An aspartate in a surface loop of the target stood out at this site, placing a negative charge beside a patch of leucine and valine side chains. The target was a putative 2-succinyl-6-hydroxy-2,4-cyclohexadiene-1-carboxylate synthase from the Bacteroidota/Chlorobiota group, and the binder was a 120-residue nanobody. All structures and outcomes here were computed, and none was confirmed by experiment.

Target sequence: MLNYTTTGCTEKPVVCFLHGFMGDSSDWDEITDALSDDAHCIRVDLPGHGQSTGLPSYVYSMEGATQSLADVLDDAGIQDCHLVGYSMGGRVALYFAMNHPERVRSLVLESASPGLTSSADRDARLAVDKERSARIQNDLSGFLKEWYRMPLFKSLARYDLVESMITKRAKNDPDDLARALIGMSVGGQPSLWERLKEMDIPTLACTGALDDKYVKTTRYMAVGSRRMETVIVPDAGHNVHAERPQAFLSHLVYFLSRN

Starting design: QVQLVESGGGLVQAGGSLRLSCAASGFFFHARKMAWYRQAPGKQRELVAAIDLRGSTNYADFVKGRFTISRGNAKNTVYLQMNSLSVEDTAVYYCATIGFWYDSKIDDYWGQGTQVTVSS

Here is the predicted structure of the unmutated complex.
């Protein structure tokens, strides 16, 4: 069973939060604190993260994570929820919504992608993630320093978040992170691009304006979707809820209020 | 701790104006719909005006363009500008917050109220 934390008001609608790679359920603390009077918040440690470690091998996959999330909702007595996912957690959220649409009342994707359309791109990405997995197992501290210097995370420095992210992520188990990276690699999942047209779930795609790659991805997802609205948050990069928490919260709440 | 504190009530002659204010604290103001209700002696509490998270407004039919609800999110304050007041507007006016979910009808939190008295 994945570890999860419940906060807020049990008699209010449920909002479930999924963190990104190397994160954990506490990444949502500021967001869920603000919602404590209005929502029943569930925060999940995804496979290989936080306290969700030492799990059976089948859990470390998109399919396994998706089934494990369904098991969490069942254990918590939850029929359906609003589902919020960041990056890797957004891929899990989207995959879950497409396979368990009856469990998802609305979907919020922060800086997330439906995957890679070509098998060659998927194979190449899996090879990259296998290399990264080995580096994580050999030297997690060194990996984290290089990871947060990538262009994708450049804006974290603008908000003085780099050192706190490294400190927080260093608490994860390197072997479990490595298993999650390989097993839940975007290179190891099917493309969900064609399935966007079939999804009838109200969806918000939220992306930071400084995240050029995901601004483009978000635009393409909206074109291919029936019920997707988009928000581009000024002065934010890939991790919008960390860099601009009040802006993220305002957009989240407005979207939830209509669904 | 949630607090809603109304002010701006008082005695006014018919045809006059009042501006009510409600200072809010103890919750994420941007996440809440805000409303004004009123209760005249011997009558049930009734909705006067409501304003959602983005400033969209809704008014009771008896308002007929005389009142305007607004919100200052930077100041965590909601306002009711009341113009062309008549004796029928005499009531205790209450500030209330409504959860952001669209089907929320009963407010979890209410202010203490402020008396508005309109003399002829």

Numbering ran sequentially along each chain, with no antibody scheme. That aspartate was target D38, and it formed a salt bridge with binder R32 in CDR1. The binder's CDR3 placed F100 and W101 nearby, while CDR2 lay against the target helix carrying V253 and Y254.

## Candidate 1: positions 32 and 101

With R to H at position 32 and W to D at position 101, the binder was expected to bind less tightly. W101 had rested against target P13, V15, H82 and L256 and hydrogen-bonded to the D38 backbone. The variant could not be placed reliably, but aspartate probably suited that largely nonpolar patch poorly, and a mostly neutral histidine was unlikely to keep the R32 salt bridge. The start remained the working design.

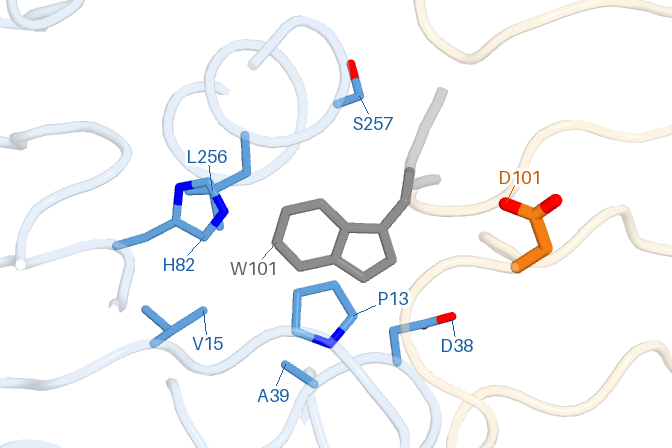
W to D at position 101, laid onto the earlier pose, with the old side chain gray, the new one orange and target residues including P13, V15, H82 and L256 blue. Dashes in these pictures mark polar contacts in a single prediction; only those that persist from model to model count as bonds in the text.

## Candidate 2: positions 30 and 102

Against the working design, H to E at position 30 with Y to S at position 102 was predicted to give a better binder. In CDR1, H30 had only grazed target S250, and E30 made no consistent contact. In CDR3, Y102 had shared a backbone hydrogen bond with target S257, which S102 merely brushed. These contacts did not explain the gain. Both substitutions were carried forward.

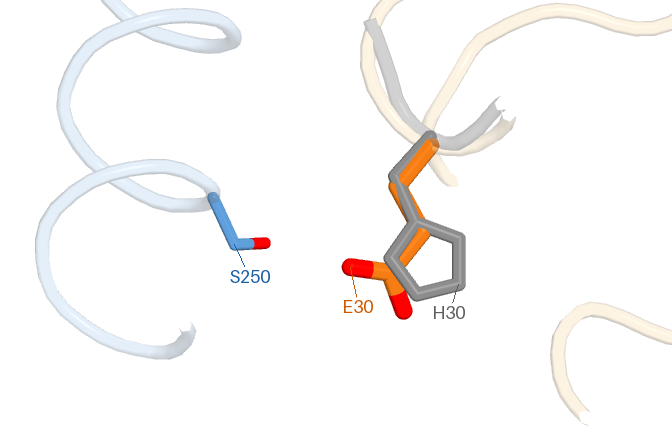
H to E at position 30, shown with target S250.

## Candidate 3: positions 53 and 101

The thing to know about L to K at position 53 with W to F at position 101 was that it greatly weakened the predicted interaction. L53 in CDR2 had leaned on target V253, an unpromising partner for a charged lysine. Phenylalanine kept an aromatic ring at 101 but was smaller and lacked the indole NH, the likely donor to the target D38 backbone. No dependable pose emerged, and either substitution could have caused the loss. Neither was kept.

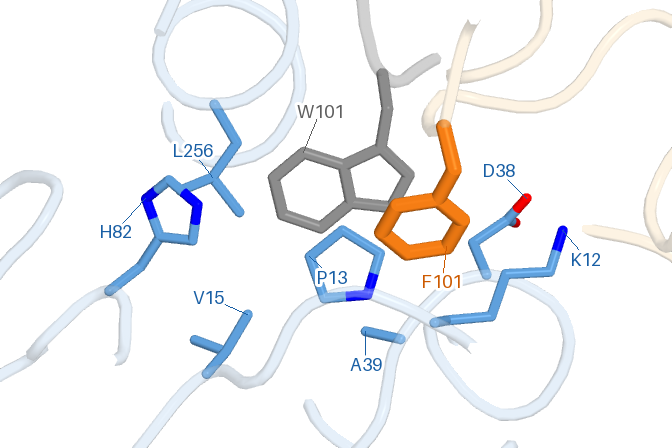
W to F at position 101, overlaid on the earlier pose among target P13, V15, D38, H82 and L256.

## Candidate 4: positions 99 and 100

Bearing G to A at position 99 and F to E at position 100, the binder was predicted to bind far less strongly. G99 had just reached target D38, whereas F100 had nestled among target L35, D38, V253, L256 and S257. The new placement was uncertain, but glutamate there would have put a negative charge in a greasy hollow next to another acid. Alanine may also have crowded the loop, and both substitutions were dropped.

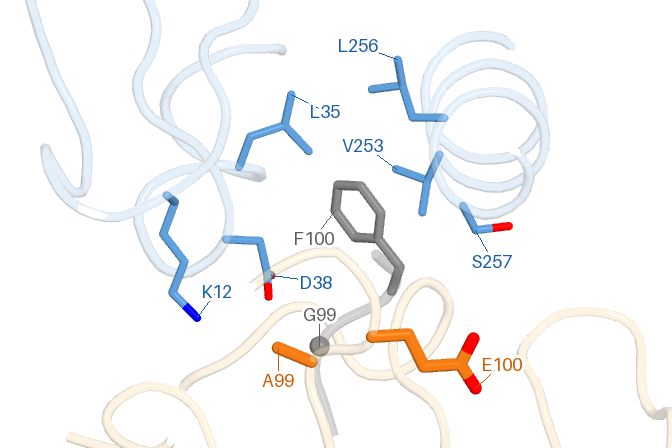
G to A at position 99 and F to E at position 100, laid onto the earlier pose near target L35, D38, V253 and L256.

## Candidate 5: positions 28 and 99

With F to M at position 28 and G to N at position 99, the binder's modelled grip was much worse. F28 in CDR1 had covered target A34 and L249, spanning two helices. Flexible methionine may have been a poor substitute for that flat ring, or asparagine may have needed room that glycine had left free near target D38. The variant gave no trustworthy pose, and the working design stood.

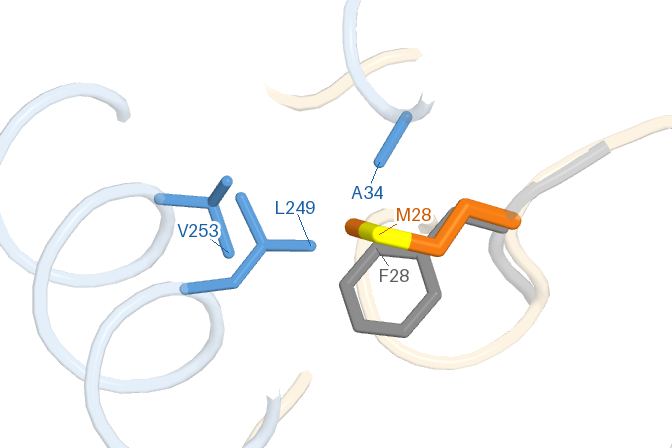
F to M at position 28, with target A34, L249 and V253.

## Candidate 6: positions 32 and 107

The interaction made with R to E at position 32 and D to Q at position 107 lost much of its predicted strength. No convincing complex was modelled. Reversing the charge at 32 plausibly turned attraction to target D38 into repulsion. D107 in CDR3 had only skimmed target K12, although its share of the loss could not be separated. The pair was discarded.

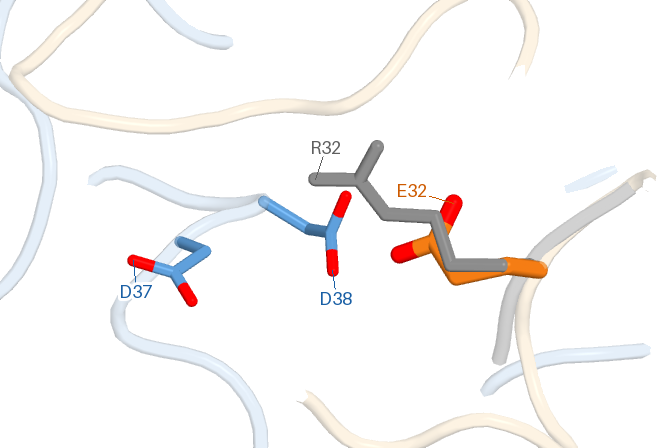
R to E at position 32, overlaid on the earlier pose beside target D37 and D38.

## Candidate 7: positions 32 and 53

With R to P at position 32 and L to I at position 53, the binder was expected to bind far less tightly. Proline could not form the salt bridge to target D38 and may have distorted CDR1. Isoleucine stayed hydrophobic, but its branching might have altered the fit against target V253. Without a reliable pose these remained inferences, and neither substitution went forward.

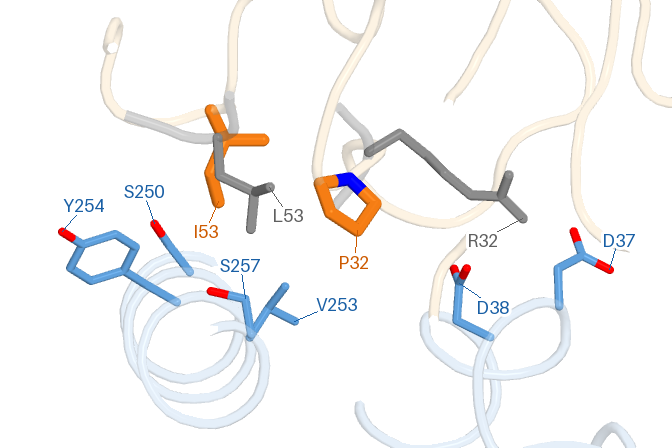
R to P at position 32 and L to I at position 53, laid onto the earlier pose with target D37, D38, V253 and Y254.

## Candidate 8: position 27

Against the working design, F to R at position 27 was predicted to leave a much poorer binder. F27 had made only glancing contact with target D37, and the variant had no settled pose, so the contacts did not account for the drop. Perhaps the ring supported the shape of CDR1. Phenylalanine stayed.

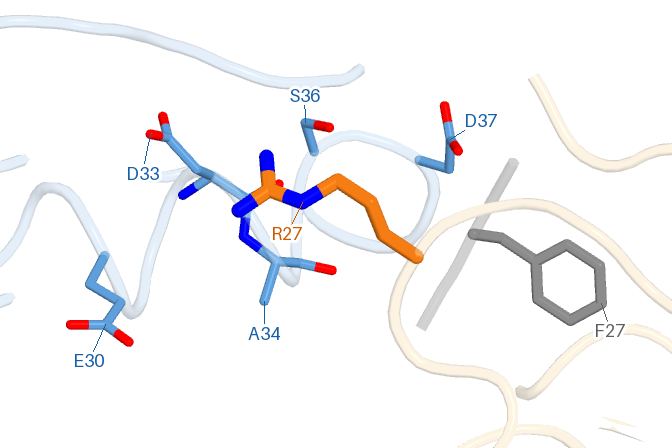
F to R at position 27, overlaid on the earlier pose near target E30, D33 and D37.

## Candidate 9: positions 31 and 107

Together, A to G at position 31 and D to F at position 107 strengthened the computed interaction. A31 had sat against target V253, which G31 scarcely reached, and F107 found no lasting partner in place of the faint contact with target K12. The contacts offered no explanation, though a change in loop conformation was possible. Both substitutions joined the working design.

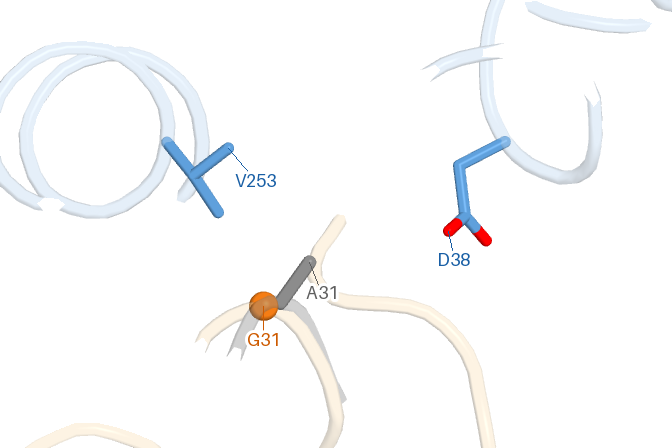
A to G at position 31, with target D38 and V253.

## Candidate 10: position 107

Bearing F to P at position 107, the binder was predicted to bind more strongly. Neither residue contacted the target steadily. Elsewhere, however, binder F28 gained packing against target S250, and binder S102 formed a backbone hydrogen bond with target S257. Proline restricts the backbone, so it may have held CDR3 in a shape that seated the binder better. It was carried forward.

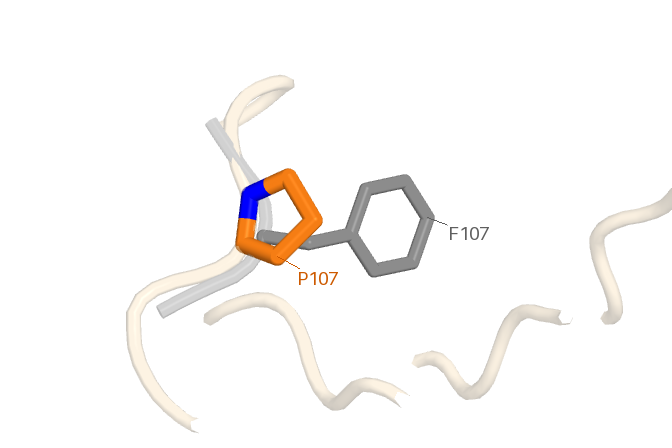
F to P at position 107, with no target residue close enough to be drawn.

## Candidate 11: positions 32 and 101

With R to K at position 32 and W to Y at position 101, the binder was modelled as gripping far worse. K32 kept the salt bridge to target D38 but lost arginine's hydrogen bond to the D37 backbone. Y101 still met target P13 and L256 but gave up V15, H82 and the bond to the D38 backbone. Binder D108 also came near the like charge of target D38. Conserving charge and aromaticity was apparently not enough, and both substitutions were dropped.

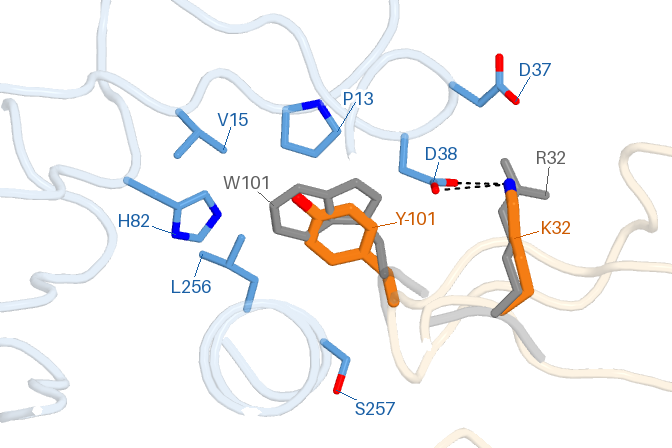
R to K at position 32 and W to Y at position 101, with target P13, V15, D37, D38, H82 and L256.

## Candidate 12: positions 32 and 54

The variant with R to E at position 32 and R to K at position 54 lost a great deal of predicted binding strength. R32 had engaged target D37 and D38, while R54 had both lain against and hydrogen-bonded to target Y254. No pose was secure. Repulsion at 32 was again a likely cause, leaving the effect of lysine at 54 unresolved. Both arginines stayed.

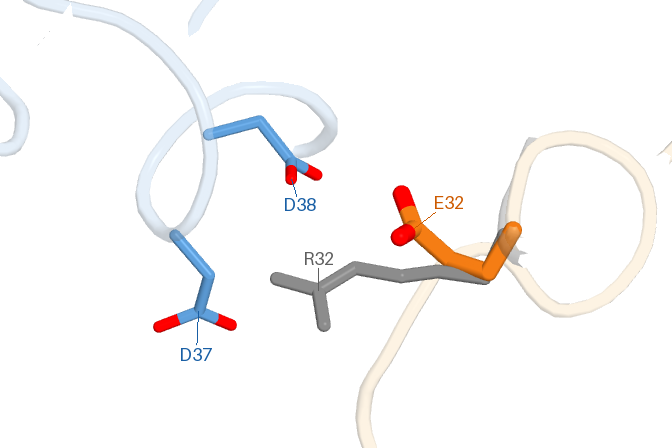
R to E at position 32, laid onto the earlier pose next to target D37 and D38.

## Candidate 13: positions 27 and 99

With F to I at position 27 and G to Y at position 99, binding was expected to be far less tight. I27 lost the light touch on target D37, while Y99 pressed against target K12 and D38 and hydrogen-bonded to the D38 backbone. Binder L53 and W101 added packing with target Y254 and A39, respectively.

In exchange, binder F100 left target L35, W101 and S102 lost their hydrogen bonds to the target backbone, and binder R32 approached the like charge of target K12. The bulky tyrosine may have displaced more valuable contacts than it made, though I27 could also have contributed. Neither was kept.

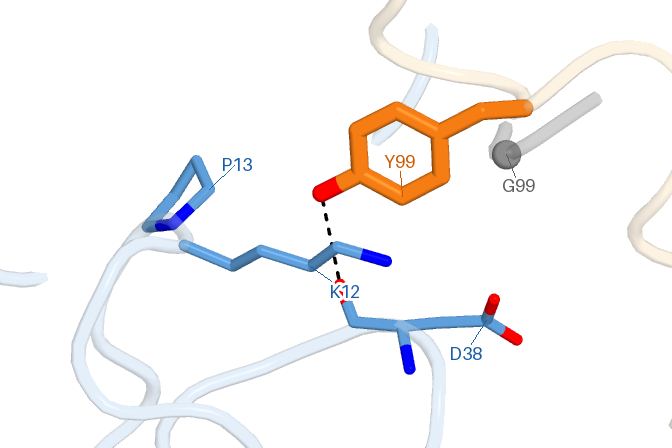
G to Y at position 99, with target K12, P13 and D38.

## Candidate 14: position 101

Against the working design, W to R at position 101 was predicted to give a far poorer binder. Of tryptophan's partners, arginine retained only target P13, and it sat near the positive charge of target R105. Binder F100 and Y109 lost their packing with target L35 and D37, respectively. A new salt bridge from binder D108 to target K12 apparently could not compensate, and tryptophan stayed.

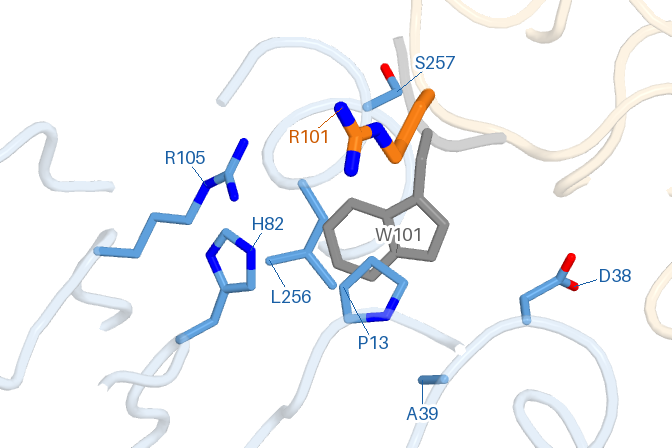
W to R at position 101, with target P13, D38, H82, R105 and L256.

## The best design and what the target wanted

Candidate 10 was the best overall and was predicted to bind far better than the start. It carried E30, G31, S102 and P107. In its confidently modelled complex, binder E30 hydrogen-bonded to target S250, a contact that had not been steady when it was introduced.

Final design: QVQLVESGGGLVQAGGSLRLSCAASGFFFEGRKMAWYRQAPGKQRELVAAIDLRGSTNYADFVKGRFTISRGNAKNTVYLQMNSLSVEDTAVYYCATIGFWSDSKIPDYWGQGTQVTVSS

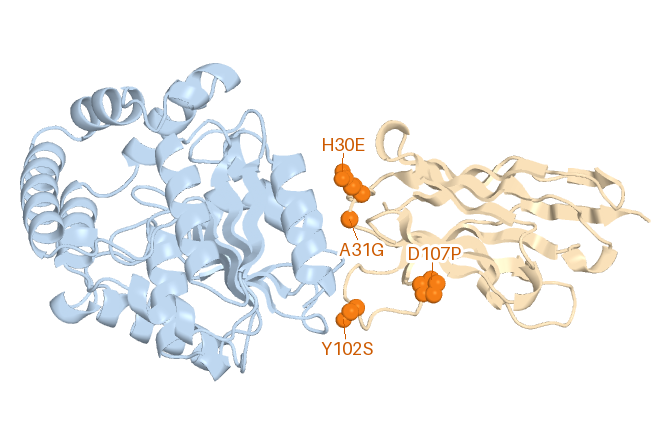
The whole final complex, with the target pale blue, the binder pale orange and the side chains that differed from the start as orange spheres.

The predictions favored large aromatic residues in CDR3: F100 among target L35, V253 and L256, and W101 across target P13, V15 and H82, with a hydrogen bond to the D38 backbone. They favored arginine at 32 facing target D37 and D38. Binder F28 and L53 supplied hydrophobic packing along the helices, R54 engaged target Y254, and Y109 engaged target D37. Among these positions, only 101 was tested alone.

Away from that core, the predictions favored phenylalanine at 27 and proline at 107, and every candidate that replaced G99 fared much worse, although always alongside another substitution. They disfavored variants with a charge at 100 or 101, a smaller ring at 101, or an acid at 32 opposite target D38.